# Single and paired residue changes in a minibinder for the Calx-beta domain of extracellular matrix protein 3

The site examined here poses a mixed chemical problem. Its centre is greasy, built from target residues such as Phe16, Phe21, Ile23, Val35, Ile37, Ile88 and Phe101, while its rim carries charges of both signs: Lys15, Glu25, Glu96 and Arg98. One target strand, residues 99 to 105, also offers its backbone for pairing. A binder must therefore cover the hydrophobic centre, satisfy the rim and align a strand of its own.

The target is the Calx-beta domain of extracellular matrix protein 3 from the sea urchin *Lytechinus variegatus*. All structures and outcomes below were computed, not measured, so experiments might show something different.

Target sequence: TVVTVHDVGDAPIIKFPETKFSIDEPTDLDSVVTVSIPVIRMGDNTQTSIVRVFTKDGSARSGIDYNPLSQVLEFGFNVTERVVEIEILPDEDRNEMREAFTLHIT

Starting binder sequence: RPDARLLRREEAPNGAVHEFYELPDNIYANIVYRGGRIYTFVAFENKDGEGELKIFFMPYNPEYTLDYLLDDAYDEVLRQ

Predicted starting complex, target first:
């Protein structure tokens, strides 16, 4: 029997990938815009990893301009990617020029 | 805008067109067009190594052009 050495790797690193964020197609002009954000695990994928992903307000206000998120993500055996979805709310008042918030992994 | 690189363009069955752009400094933009006008603009800055992603969006305004939105997103991100 050939013994295969599995790459157990370094301690896992959980991060946002460099790129590849997407928005879902709105079905109506006044629909919520859903942003899909991947979170990846690199390194040792043989154990369970648990992180929290959460939003923090900037000029965008949670509950008004976007729905806040605080979500526990579990990366089980061989799981290297999870996706979170953030909802940007429709805005009928156009006096705001631009709005921002941040998403964090802890 | 010459330093924006179009990564992907898709047309949805309802006629909406989705474009995905890469800008310098780890900035990315997703734009949705309907009827030749921009309806949705969301931009992202990945603050690598910190586990932080800045998400920037603009309210719908029929006067905005693609070049304006890409320039504004880039300038705003760099200003902060």
């Amino acid at each position: 029997t050939v013994v295969t050495v599995h790459d157990v790797g370094d301690a896992p690193i959980i991060k946002f990938p460099e790129t590849k964020f997407s928005i879902d197609e709105p079905t109506d002009l006044d629909s919520v815009v859903t942003v899909s954000i991947p979170v990846i695990r690199m390194g040792d994928n043989t154990q369970t990893s648990i992180v929290r992903v959460f939003t923090k307000d900037g000029s965008a206000r949670s509950g008004i301009d976007y729905n806040p998120l605080s979500q526990v993500l579990e990366f089980g055996f061989n799981v290297t990617e999870r996706v979170v979805e953030i909802e940007i709310l429709p805005d009928e008042d156009r006096n705001e020029m631009r709005e921002a918030f941040t998403l964090h992994i802890t | 805008r010459p330093d924006a690189r179009l990564l992907r363009r898709e047309e949805a069955p309802n006629g909406a067109v989705h474009e995905f752009y890469e800008l310098p400094d780890n900035i990315y933009a997703n734009i949705v067009y309907r009827g030749g006008r921009i309806y949705t603009f969301v931009a992202f800055e990945n603050k690598d190594g910190e586990g932080e992603l800045k998400i920037f969006f603009m309210p719908y305004n029929p006067e905005y052009t693609l070049d304006y939105l890409l320039d504004d997103a880039y300038d705003e991100v760099l200003r902060q």

The starting binder is an 80-residue minibinder. In its modelled complex, binder strand 5 ran beside the target strand, with backbone hydrogen bonds from Gly51, Leu53, Ile55 and Phe57 to target Ile105, Leu103, Phe101 and Glu99. Binder strands 3 and 4 covered the area around target Ile23, and Asp72 and Glu76 on the binder's helix formed salt bridges with target Arg98. Each design below was compared with the parent, meaning the best design up to that point.

## Gly51Lys

Gly51 sits on binder strand 5. With no side chain to offer, it met the target only through its backbone hydrogen bond with Ile105.

Gly51Lys was logged with predicted affinity for the target improved, and it became the parent. The backbone bond remained, and the new side chain lay against target Lys15. That pairing of like charges does not explain a gain. A likelier reason is that a residue with a side chain suits a strand better than flexible glycine. The binder's modelled placement also shifted, which altered several contacts around target Ile23 and Thr19, so the cause remains uncertain.

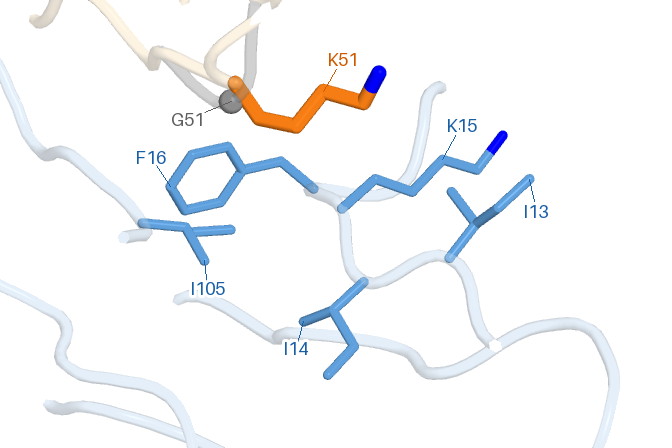
Close-up of Gly51Lys beside target Lys15 and Ile105, with the old side chain in gray, the new one in orange and the target's residues in blue. These views use one predicted model apiece and draw its polar contacts as dashes; the text goes by what most predictions agree on, which may be fewer bonds.

## Asp72Glu

Asp72, on the binder's helix, held a salt bridge with target Arg98. The change to glutamate kept the negative charge and lengthened the side chain.

For the binder in complex with the target, the Asp72Glu variant was predicted to be an affinity-neutral change, and the parent stayed as it was. Glu72 formed the same salt bridge with Arg98. The likely reason is that charge matters more here than this small difference in length.

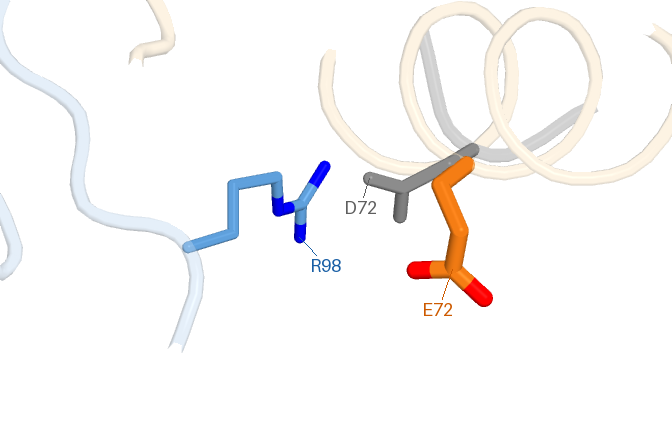
Close-up of Asp72Glu facing target Arg98.

## Arg34Leu

Arg34, on binder strand 3, formed a salt bridge with target Glu25. Leucine removes the charge and leaves a compact hydrophobic side chain.

Arg34Leu — predicted call: better. The change was carried forward. Leu34 still lay against Glu25 but now also touched target Ile23. Elsewhere, Tyr68 gained a backbone hydrogen bond to Arg98, while Glu76 lost its salt bridge with that residue. The gain plausibly reflects hydrophobic contact with Ile23 outweighing the lost ion pair with Glu25.

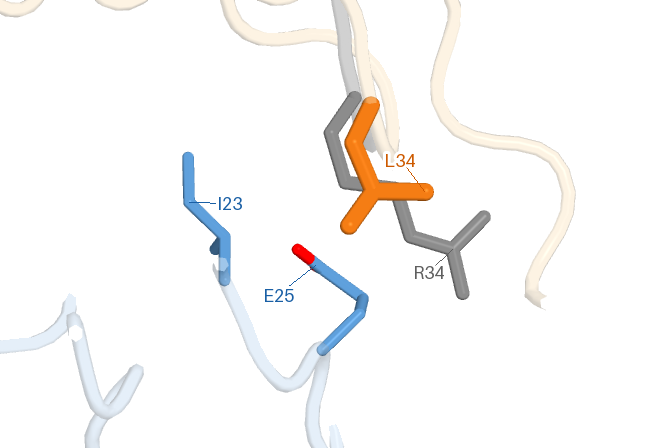
Close-up of Arg34Leu near target Ile23 and Glu25.

## Asn30Tyr + Leu34Gln

Two changes on binder strand 3 were made together. In the parent, Asn30 touched target Phe21, and Leu34 touched Ile23 and Glu25.

The Asn30Tyr + Leu34Gln design was logged with predicted affinity for the target worsened, and the parent was retained. Both new side chains gained hydrogen bonds to the target's backbone, Tyr30 at Phe21 and Gln34 at Ile23. Gln34 no longer touched Glu25, and the Tyr68 contacts with Arg98 disappeared. Placing a polar side chain against Ile23 may have cost more than the new bonds returned, but the design cannot show which change was responsible.

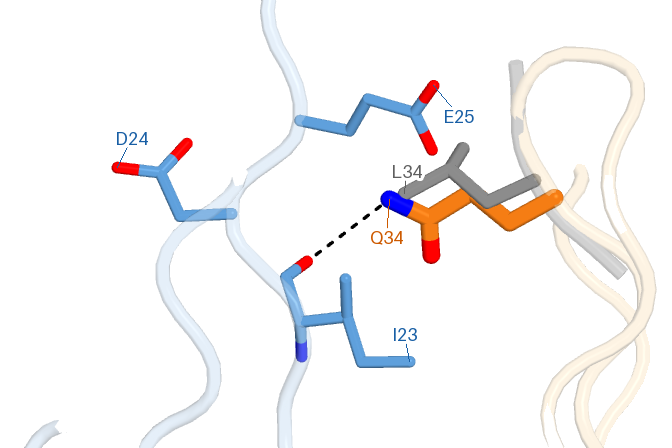
Close-up of Leu34Gln, from the paired design, near target Ile23, Asp24 and Glu25.

## Asn30Pro

This change revisited position 30 alone. Asn30 still touched target Phe21 in the parent, and proline replaced it with a rigid ring.

For the binder in complex with the target, the Asn30Pro variant was predicted to be an affinity-reducing change, and it was not kept. Pro30 remained against Phe21, so the contact itself does not account for the loss. Proline generally fits poorly within a strand, because it is rigid and lacks a backbone N–H, and that is the likely reason.

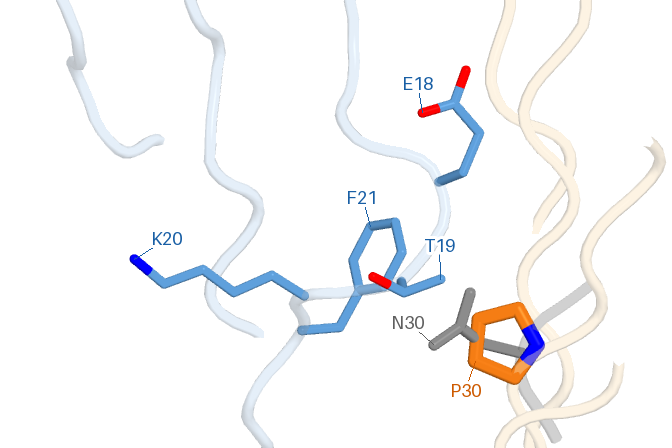
Close-up of Asn30Pro near target Phe21, with Glu18, Thr19 and Lys20 alongside.

## Leu53Phe

Leu53 is central to binder strand 5. Its side chain touched target Phe16, Phe21, Ile37 and Leu103, and its backbone was hydrogen-bonded with Leu103. Phenylalanine is also hydrophobic, but bulkier.

Leu53Phe — predicted call: much worse. The parent was unchanged. Phe53 kept every one of those contacts, including the backbone bond. Nearby, however, Lys51 lost its backbone hydrogen bond with Ile105. The likely reason is size: the space that held leucine may not admit an aromatic ring without disturbing the strand around it.

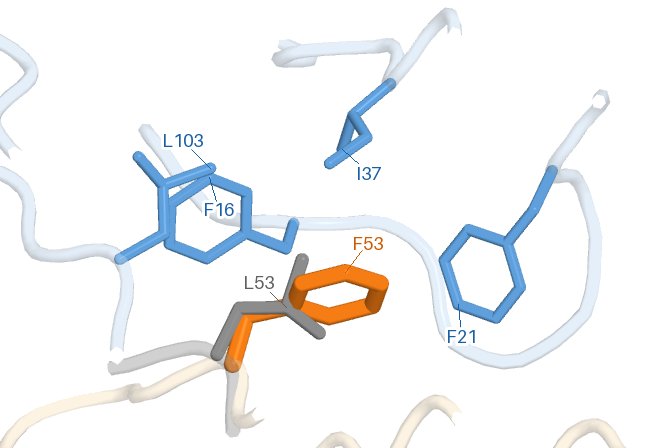
Close-up of Leu53Phe among target Phe16, Phe21, Ile37 and Leu103.

## Phe56Ile

Phe56, on binder strand 5, rested against target Arg98 and Ala100. Isoleucine is smaller and not aromatic.

Phe56Ile was logged with predicted affinity for the target maintained, so the parent stood. Ile56 kept its contact with Arg98 and lost the one with Ala100. Contacts shifted elsewhere too, with Val32 and Phe41 both moving off Ile23. The likely reading is that this position needs no aromatic ring.

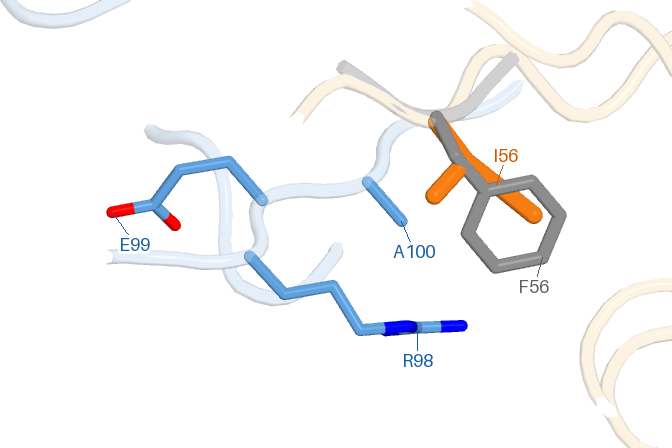
Close-up of Phe56Ile near target Arg98, Glu99 and Ala100.

## Phe57Ile

Phe57, also on binder strand 5, reached target Ala60, Asp65, Ile88, Glu99 and Phe101, and its backbone was hydrogen-bonded with Glu99.

For the binder in complex with the target, the Phe57Ile variant was predicted to be an affinity-neutral change, and it was not carried forward. Ile57 kept the backbone bond and touched Ile88 and Phe101, but no longer reached Ala60 or Asp65. Contact with the two hydrophobic residues may be what counts most here.

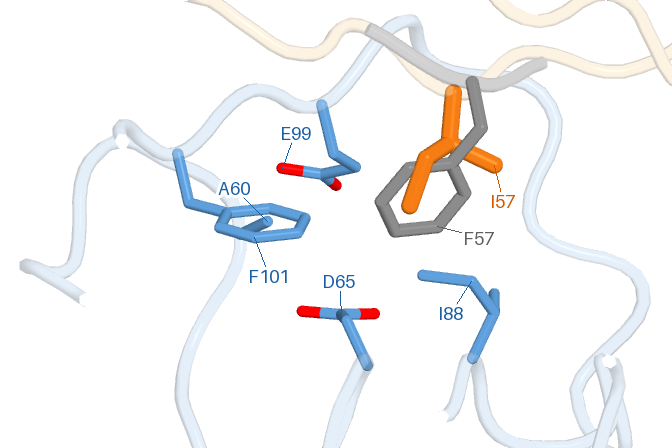
Close-up of Phe57Ile near target Ile88, Glu99 and Phe101, with Ala60 and Asp65 alongside.

## Tyr39Gln + Tyr64Phe

These two changes were made together. Tyr39, on binder strand 4, lay against target Ile23, Val33 and Ile88. Tyr64, in a loop, used its side chain to hydrogen-bond to the backbone of Glu96.

Tyr39Gln + Tyr64Phe — predicted call: worse. The parent was retained. Gln39 made only faint contact with Ile23, Val33 and Val35, and Phe64, which lacks the hydroxyl, had no steady contact with the target. Either loss could have contributed: a polar side chain among hydrophobic residues, or a missing hydrogen bond. The design does not separate them.

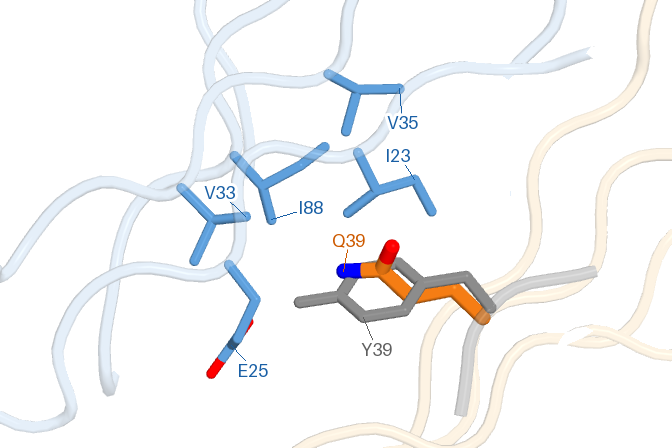
Close-up of Tyr39Gln, from the paired design, near target Ile23, Val33, Val35 and Ile88.

## Leu53Gln

Position 53 was changed again, this time to a polar residue. Leu53 in the parent touched the same four target residues as before: Phe16, Phe21, Ile37 and Leu103.

Leu53Gln was logged with predicted affinity for the target worsened, and the parent remained in place. Gln53 kept the backbone hydrogen bond with Leu103, but its side chain touched only Phe16. The likely reason is that a polar side chain is a poor partner for this hydrophobic cluster.

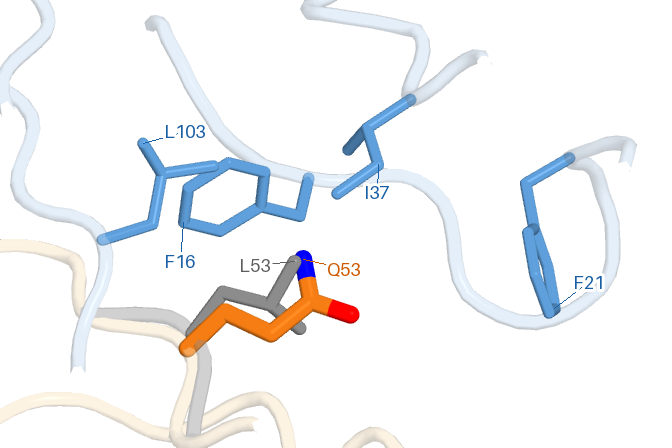
Close-up of Leu53Gln among target Phe16, Phe21, Ile37 and Leu103.

## Phe20Leu

Phe20, on binder strand 2, touched target Thr19. Leucine keeps the hydrophobic character without the ring.

For the binder in complex with the target, the Phe20Leu variant was predicted to be an affinity-neutral change, and the parent did not change. Leu20 kept the contact with Thr19. Tyr68 lost its contacts with Arg98, with no net effect on the prediction. Either hydrophobic side chain appears to serve at this spot.

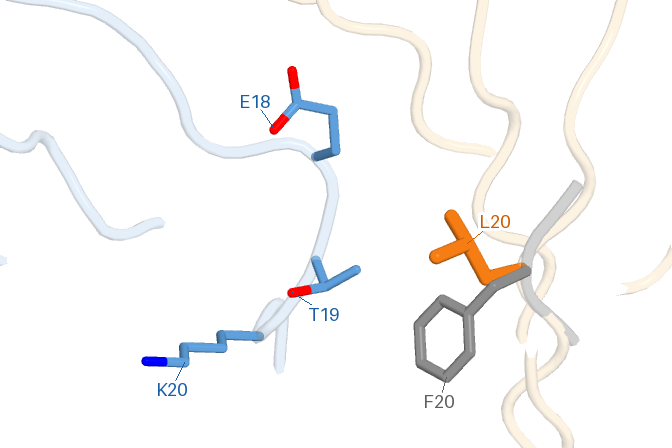
Close-up of Phe20Leu near target Thr19, with Glu18 and Lys20 alongside.

## Lys54Leu + Phe56Ile

Two changes on binder strand 5 were combined. Lys54 touched target Thr102, and Phe56 touched Arg98 and Ala100.

Lys54Leu + Phe56Ile — predicted call: better. Both changes were carried forward. Leu54 stayed against Thr102 and Ile56 against Arg98. Arg37 gained a salt bridge with Glu96, and Glu76 regained one with Arg98. Phe56Ile alone had been neutral, so Lys54Leu may account for the gain, perhaps by removing a charge that had no partner. Lys54Leu was not tested alone, however, and the pair may work only together.

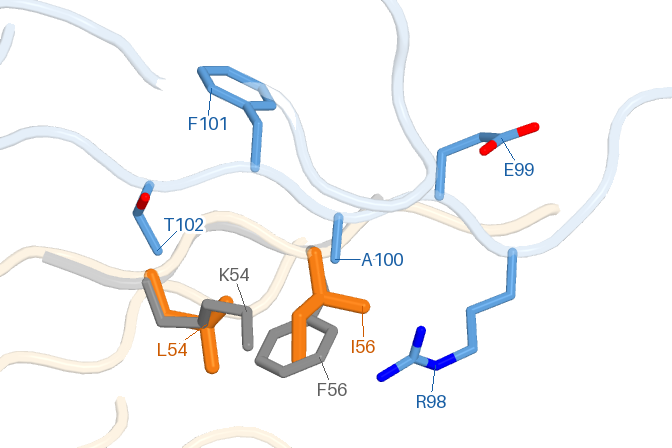
Close-up of Lys54Leu and Phe56Ile near target Arg98, Ala100 and Thr102.

## Phe57Met

Position 57 was changed again in the new parent, where Phe57 still touched Ala60, Asp65, Ile88, Glu99 and Phe101. Methionine is flexible and hydrophobic.

Phe57Met was logged with predicted affinity for the target maintained, and it was not adopted. Met57 kept the backbone hydrogen bond with Glu99 and its contacts with Ile88, Glu99 and Phe101, but not those with Ala60 and Asp65. As with isoleucine, retained contact with Ile88 and Phe101 is the likely reason.

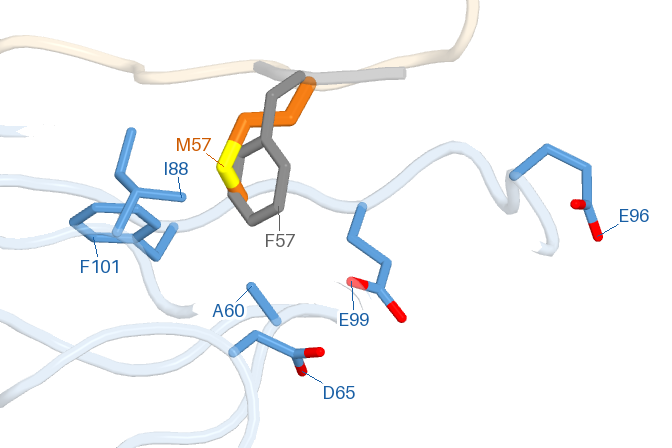
Close-up of Phe57Met near target Ile88, Glu99 and Phe101.

## Lys51His

Lys51, introduced earlier, lay against target Lys15. Histidine replaced its long charged chain with a shorter aromatic ring.

For the binder in complex with the target, the Lys51His variant was predicted to be an affinity-neutral change, and lysine was kept. His51 also lay against Lys15. The position apparently does not depend on lysine's particular chemistry.

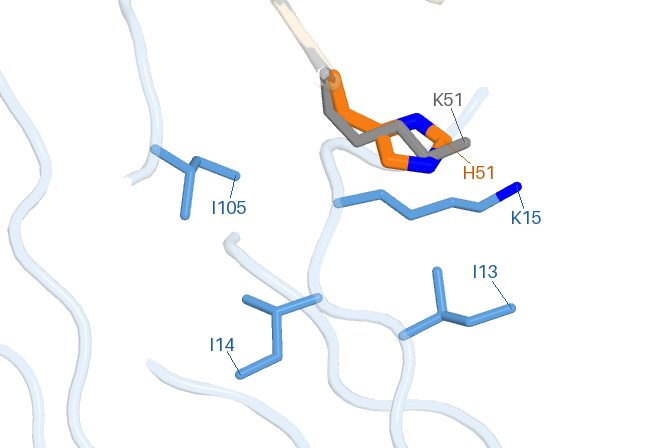
Close-up of Lys51His beside target Lys15.

## Arg79Leu

Arg79, on the binder's helix, sat close to target Arg98, a pairing of like charges. Leucine removes the binder's charge.

Arg79Leu — predicted call: no difference. The parent stayed. Leu79 had no steady contact with the target. The repulsion that was removed was probably weak, or balanced by other small losses, such as the contact between Gln80 and Thr102.

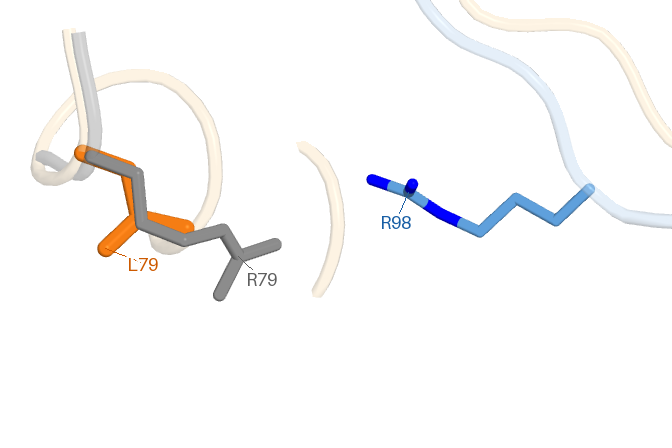
Close-up of Arg79Leu near target Arg98.

## Tyr60Asp

Tyr60 lies in a binder loop and had no steady contact with the target. Aspartate is smaller and negatively charged.

Tyr60Asp was logged with predicted affinity for the target improved, and it was carried forward. Asp60 did not touch the target either. Val32 and Phe41 regained contact with Ile23, while Leu54 lost its contact with Thr102. The contacts do not explain why a change at this distance should help.

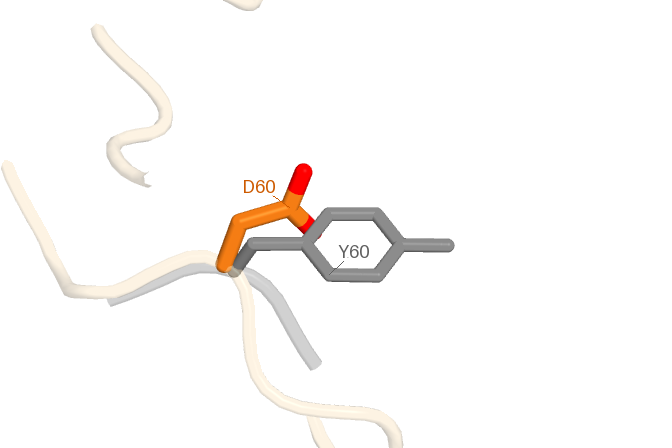
Close-up of Tyr60Asp, with no target residue near enough to be drawn.

## The overall best design

The last parent was the best design overall. It combined Gly51Lys, Arg34Leu, Lys54Leu, Phe56Ile and Tyr60Asp, and its affinity was predicted to be far better than that of the starting binder.

Final binder sequence: RPDARLLRREEAPNGAVHEFYELPDNIYANIVYLGGRIYTFVAFENKDGEKELLIIFMPDNPEYTLDYLLDDAYDEVLRQ

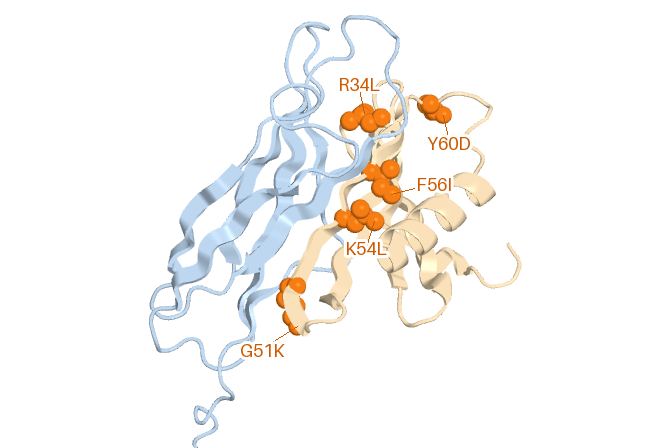
The whole final complex, with the target in pale blue, the binder in pale orange and the side chains that differ from the start shown as orange spheres.

## What this target wants from a binder

The predictions favor a strand paired with target residues 99 to 103, and the backbone bonds of binder residues 53, 55 and 57 hold that register in the final model. Position 53 is the most exacting. It wants leucine, because bulkier phenylalanine was much worse and polar glutamine was worse. Position 57 needs a hydrophobic side chain against Ile88 and Phe101, but phenylalanine, isoleucine and methionine served equally.

Around target Ile23, the predictions favor hydrophobic contact. Leucine at position 34 beat arginine, despite the lost salt bridge with Glu25. Tyrosine at position 39 probably belongs here too, though its replacement was tested only alongside Tyr64Phe. Proline is best avoided at position 30.

At the rim, an acid at position 72 suits Arg98, and aspartate and glutamate did equally well. Arg37 meets Glu96 in the final model but was never varied. Position 51 favors lysine or histidine over glycine. Leucine at 54 with isoleucine at 56 is favored as a pair, with the share of each unsettled. The benefit of aspartate at position 60 is predicted but unexplained, so it is the least safe lesson to carry to another binder.